The target was a PilZ domain-containing protein from an unclassified Candidatus Omnitrophota bacterium, and the sequence used may represent just one of its domains.

Target sequence: MVEKRKYIRLKAPIGVTYHLVKKHKRPRIHKSLVRNIGGGGMSLLVNDDLRAGDLLQLEIQIPHLEDPVVAVGEVVWFVRCQGAIPAAREAGLKFRDIRPGELHHILEYVHAVGIG

The binder was a 122-residue nanobody, numbered here sequentially along its chain rather than by an antibody scheme.

Starting nanobody: QVQLQESGGGLVQAGGSLRLSCAASGTISSIFSMGWYRQAPGKERELVASITVSGNTRYADSVKGRFTISRDNAKNTVYLQMNSLKPEDTAVYYCAVRALIRRGTYRIYDYWGQGTQVTVSS

In silico complex, binder last:
Amino acid sequence: MVEKRKYIRLKAPIGVTYHLVKKHKRPRIHKSLVRNIGGGGMSLLVNDDLRAGDLLQLEIQIPHLEDPVVAVGEVVWFVRCQGAIPAAREAGLKFRDIRPGELHHILEYVHAVGIG
Amino acid sequence: QVQLQESGGGLVQAGGSLRLSCAASGTISSIFSMGWYRQAPGKERELVASITVSGNTRYADSVKGRFTISRDNAKNTVYLQMNSLKPEDTAVYYCAVRALIRRGTYRIYDYWGQGTQVTVSS
């Protein structure tokens, strides 16, 4: 039985656009790359001063979809990036809200990549 | 708790132009996307154009090059500039907004306008 929260490490990173929830007038839009993705969340490279508990509005560019997958994620962990990686940290997010159709697209993608 | 106010529809001759606008108001934490759908008699509602908060746009093939979607984030307003109108563009046009609303927890909702008639005569 495959658990919904299984994550995959991406061979080719997926693009993601995000901003902090609660910026009322001019959200600061950030673009980055997804590193891990699964039914319960994702991780991405970050350079800004995010903190655990921050809520992010996400646009995830799943291959072969014209529209990005949208979700709300909460920052739950960080790891420091090493070497020549331009991002300072990798942030882990737990999905706090995602529409069932959006989640379905993620799960289909994870399954397809896992089969190979 | 979210209200959409649409304007700009009407009757126009083929080859003419119209500009639709839709303003979203109410208790909104943030907006994911705004856009326009249309429905002609006897047909299903179809996407015309959409724009995300990041500026990513999508258009139906039948309107590419003729319609332009834009937004004013300060006013939570989306615009659709419709040029080179054809009789087949005749439909009721609905504003659509996907927004994040806080009600105990944050949740994503879709909102629809009441629709505005666009009629293109030959």

The site spanned strands of the target, carrying H19, Q57, E59, V70, V72 and D97, and adjoining loops, carrying V21, E66, D67 and R99. All structures and binding outcomes here were predicted, with no experimental measurements behind them. Each mutant was built on the current lead, the best design up to that point, and compared with it.

## Mutant 1: F32->R

As a result of F32->R, predicted affinity fell sharply. In CDR1 of the nanobody, F32 had packed against the target's Q57, V70 and A71, and with arginine there the complex could not be modelled reliably. A flexible, charged side chain was probably a poor replacement for a ring on this largely nonpolar patch.

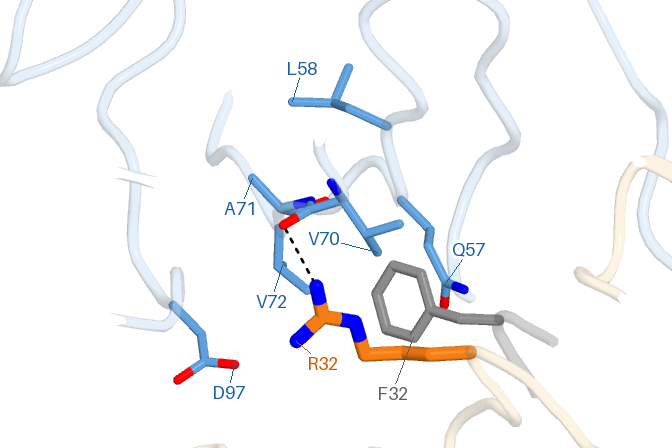
F32->R near the target's Q57, V70 and A71, with the old side chain in gray, the new one in orange and target residues in blue. Each close-up shows one of several predicted models, with close polar atoms joined by dashes; a bond that most other predictions lack is treated as absent in the text.

## Mutant 2: Y109->D

The Y109->D mutant was predicted to bind much worse, and it found no dependable position on the target. The CDR3 tyrosine had only grazed the target's R99, so the contacts did not explain so large a loss.

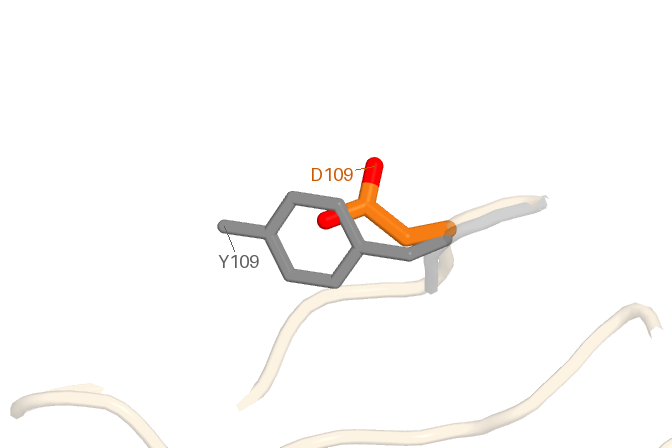
Y109->D, with no target residue close enough to be drawn.

## Mutant 3: R58->N

Against the target, the R58->N form performed far worse in prediction than the current lead. R58, in CDR2, had formed salt bridges with the target's E66 and D67, whereas the mutant had no well-defined binding mode. Asparagine, being shorter and neutral, presumably could not hold this acidic loop.

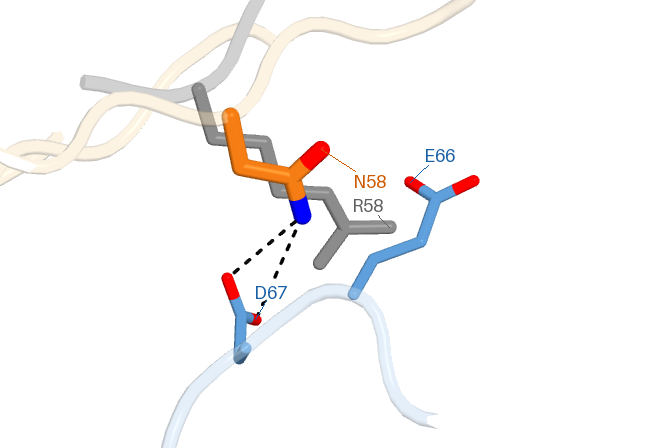
R58->N beside the target's E66 and D67.

## Mutant 4: F32->E and L100->I

With F32->E and L100->I together, binding was expected to be much weaker, and the mutant's placement was uncertain. Glutamate brought a charge to the patch formed by the target's Q57, V70 and A71. In CDR3, isoleucine moved a branch closer to the backbone where leucine had rested on the target's V21 and V72. Either substitution could have disturbed the packing.

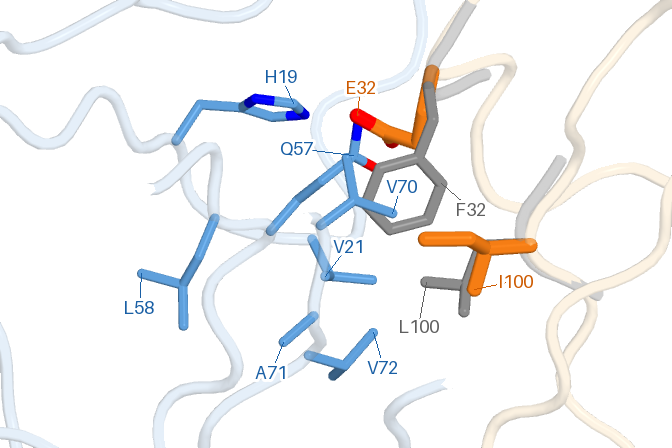
F32->E and L100->I laid onto the earlier design's pose, near the target's V21, Q57, V70, A71 and V72.

## Mutant 5: S30->E

The nanobody carrying S30->E fell far short of the current lead in predicted binding. The small CDR1 serine had hydrogen-bonded to the target's Q57, but no trustworthy complex emerged with glutamate. The longer, charged side chain may have been hard to accommodate there.

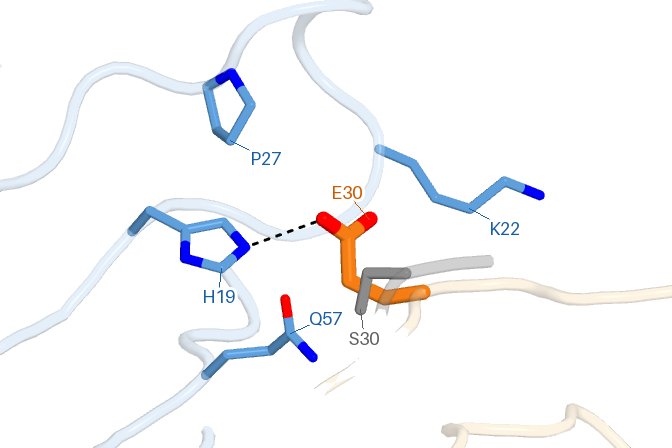
S30->E with the target's H19, K22, P27 and Q57.

## Mutant 6: F32->Y and R58->V

The model suggested that F32->Y with R58->V left affinity far lower than before, and it settled on no clear arrangement. Tyrosine added a hydroxyl to the ring lying on the target's Q57, V70 and A71, while valine removed the charge paired with its E66 and D67. Since losing R58 had already proved costly, this mutant did not show whether tyrosine was tolerated at position 32.

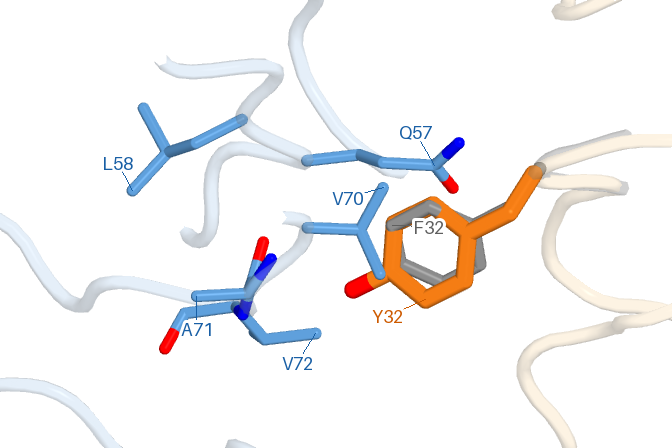
F32->Y near the target's Q57, V70 and A71.

## Mutant 7: L100->W

Following L100->W, computed affinity dropped steeply. Leucine had nestled against the target's V21 and V72, and the tryptophan mutant could not be placed with any certainty. Both residues are hydrophobic, which suggested that size and shape mattered too, the rigid indole perhaps being too bulky.

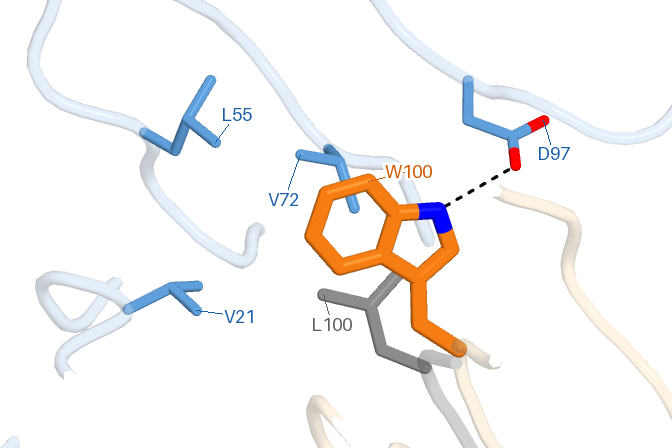
L100->W near the target's V21, L55, V72 and D97.

## Mutant 8: R98->I

For the R98->I mutant, the modelled interface bound better, and this design became the current lead. In CDR3, R98 had made a salt bridge with the target's E102 but had also sat close to its positively charged R99. Isoleucine gave up the salt bridge and packed against R99, while the nanobody's T52 gained a contact with the target's P68. Exchanging repulsion for packing apparently outweighed the lost ion pair.

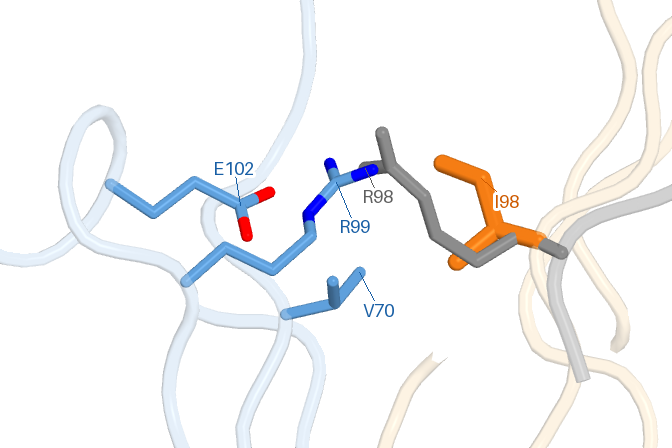
R98->I with the target's V70, R99 and E102.

## Mutant 9: R58->Y

The R58->Y form was predicted to perform far below the current lead, and no reliable complex was obtained. Arginine had both packed against the target's E66 and D67 and paired with their charges. Tyrosine offered bulk and a hydroxyl but, like asparagine and valine, no positive charge, which was the likeliest common explanation.

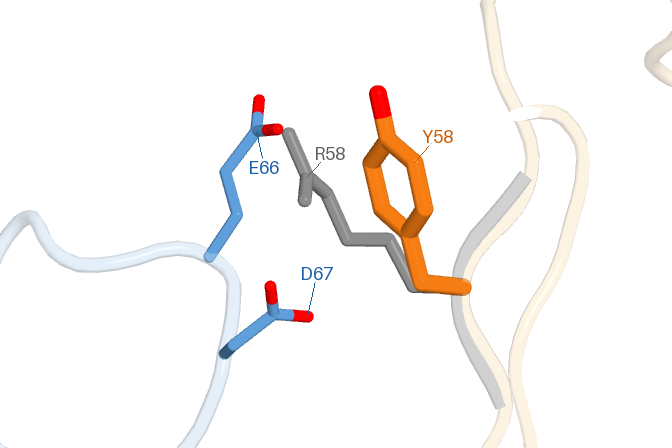
R58->Y laid onto the earlier design's pose, beside the target's E66 and D67.

## Mutant 10: R107->Y

For the R107->Y mutant, much weaker binding was expected. The CDR3 arginine had formed a salt bridge with the target's D97, which tyrosine merely brushed. Loss of that charge pairing was a plausible cause.

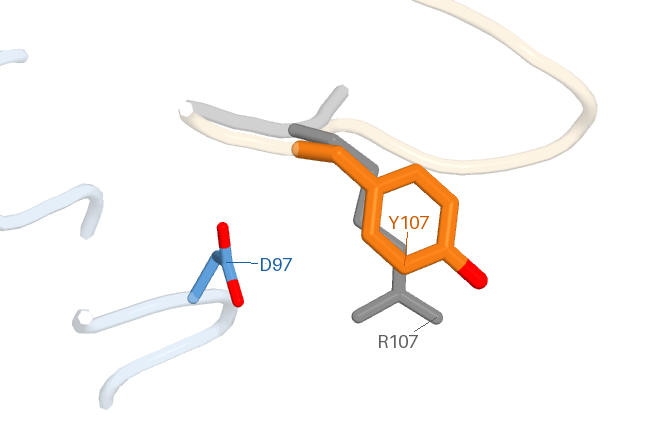
R107->Y beside the target's D97.

## Mutant 11: S54->G and I108->L

Carrying S54->G and I108->L, the nanobody badly underperformed the current lead in modelled binding and had no clear docking position. S54, in CDR2, had touched the target's T17 and hydrogen-bonded to its E59 through both side chain and backbone. I108, in CDR3, had packed against the target's A71, V72, D97 and R99, with a backbone hydrogen bond to D97. Glycine removed a hydroxyl and leucine reshaped a closely packed side chain, but their effects could not be separated.

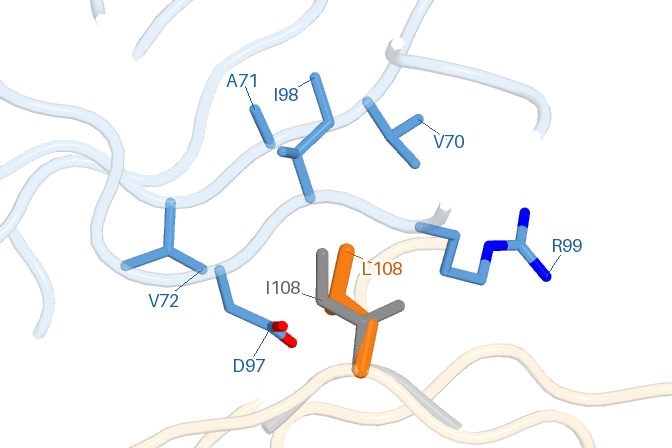
I108->L among the target's V70, A71, V72, D97, I98 and R99.

## Mutant 12: R107->Q

The model indicated that R107->Q lowered affinity, though less severely than tyrosine had. Glutamine also made only marginal contact with the target's D97. A flexible, polar side chain may have been easier to accommodate than a ring, but neither could replace the salt bridge.

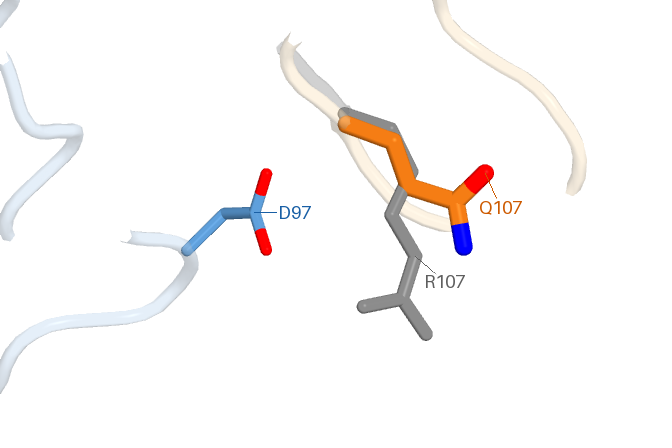
R107->Q beside the target's D97.

## Mutant 13: S30->G and I98->V

As a result of S30->G and I98->V, predicted affinity rose, and the double mutant became the current lead, retaining both substitutions. Glycine gave up the hydrogen bond to the target's Q57, and valine only skimmed its R99. Elsewhere, however, the nanobody's L100 gained packing on the target's Q57, and its I108 on V70. The smaller side chains may have let CDR3 settle more closely, although neither substitution could be credited alone. The serine's hydrogen bond was evidently dispensable here, suggesting that the earlier loss with glutamate reflected added size or charge.

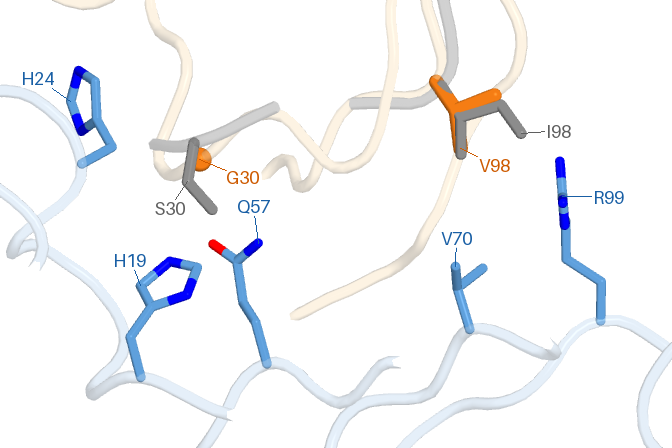
S30->G and I98->V with the target's H19, H24, Q57, V70 and R99.

## Mutant 14: L100->E

The L100->E mutant was computed to bind far worse, with no convincing fit to the target. Leucine now lay against the target's V21, Q57 and V72. Shielding a carboxylate from water beside the valines would probably have been costly.

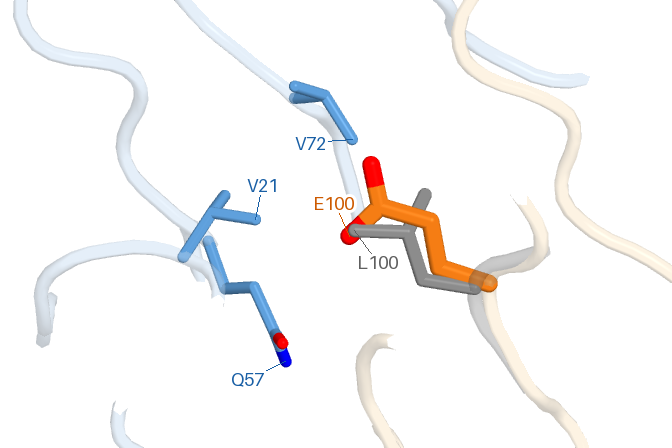
L100->E laid onto the earlier design's pose, near the target's V21, Q57 and V72.

## Mutant 15: V53->P and R102->E

The form combining V53->P and R102->E performed much worse in prediction than the current lead. In CDR2, valine had packed on the target's H19, whereas proline packed on its E59. In CDR3, R102 had sat near the like-charged K22 of the target, but glutamate made no lasting contact. The nanobody's L100 also lost its packing on the target's Q57. Proline may have distorted CDR2, but neither substitution was tested alone.

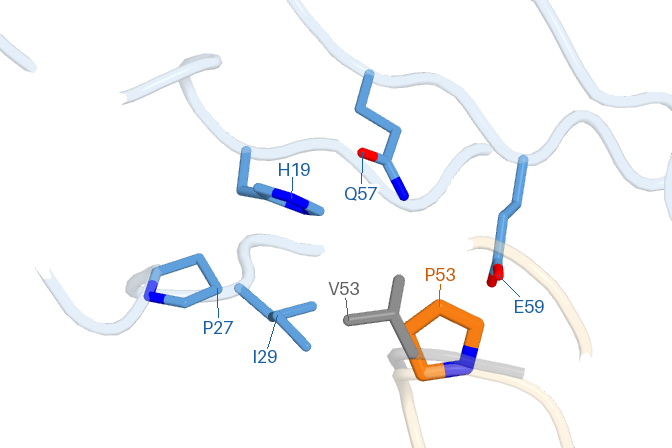
V53->P with the target's H19, Q57 and E59.

## Mutant 16: S54->F and Y106->W

With S54->F and Y106->W, binding was expected to be far weaker, and the complex was poorly defined. Phenylalanine put a large ring in place of the hydroxyl bonded to the target's E59. In CDR3, tryptophan replaced a tyrosine that had packed on the target's V21, K22 and L55 and hydrogen-bonded to K22. Crowding or a lost hydrogen bond at either position could have been responsible.

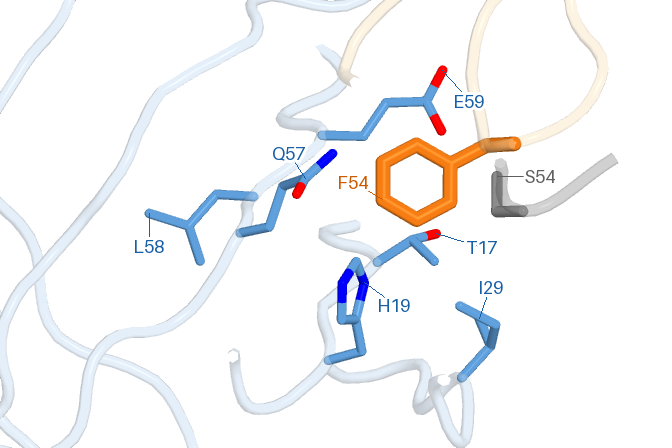
S54->F near the target's T17, H19 and E59.

## What the predictions favored

The best design overall was mutant 13, which differed from the start by S30->G and R98->V, the latter reached by way of isoleucine. It was predicted to bind far better than the starting nanobody, although its interface was modelled with only moderate confidence.

Final nanobody: QVQLQESGGGLVQAGGSLRLSCAASGTISGIFSMGWYRQAPGKERELVASITVSGNTRYADSVKGRFTISRDNAKNTVYLQMNSLKPEDTAVYYCAVVALIRRGTYRIYDYWGQGTQVTVSS

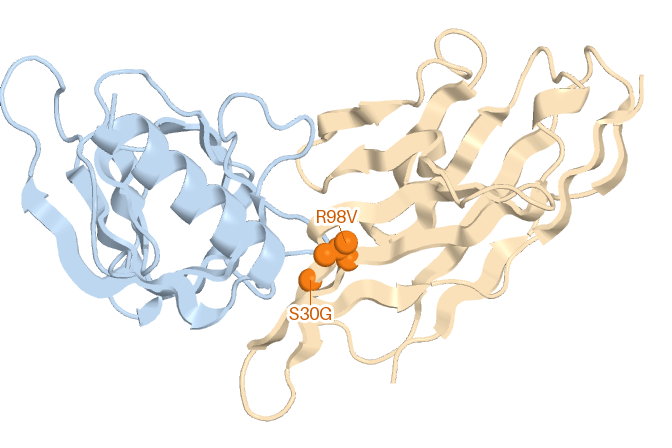
The final complex, with the target in pale blue, the nanobody in pale orange and side chains that differ from the start as orange spheres.

The predictions favored a closely fitted hydrophobic center, with the nanobody's F32, L100 and I108 covering the target's V21, V70, A71 and V72. Around it, the nanobody's T52 and S54 hydrogen-bonded to the target's E59, and its Y106 to K22, although substitutions at 54, 106 and 108 were tested only in pairs.

Charge complementarity was favored at the edges, with the nanobody's R58 facing the target's E66 and D67, and its D110 facing R99. Arginine was also preferred at position 107, even though its salt bridge to the target's D97 was not evident in the final model. Position 98, beside the target's R99, did best with a modest hydrophobic side chain, and position 30 with a small residue.

The changes to avoid, according to the predictions, were charge at nanobody positions 32 and 100, extra bulk at 100, glutamate at 30, aspartate at 109, a positive charge at 98, and loss of arginine at 58 or 107.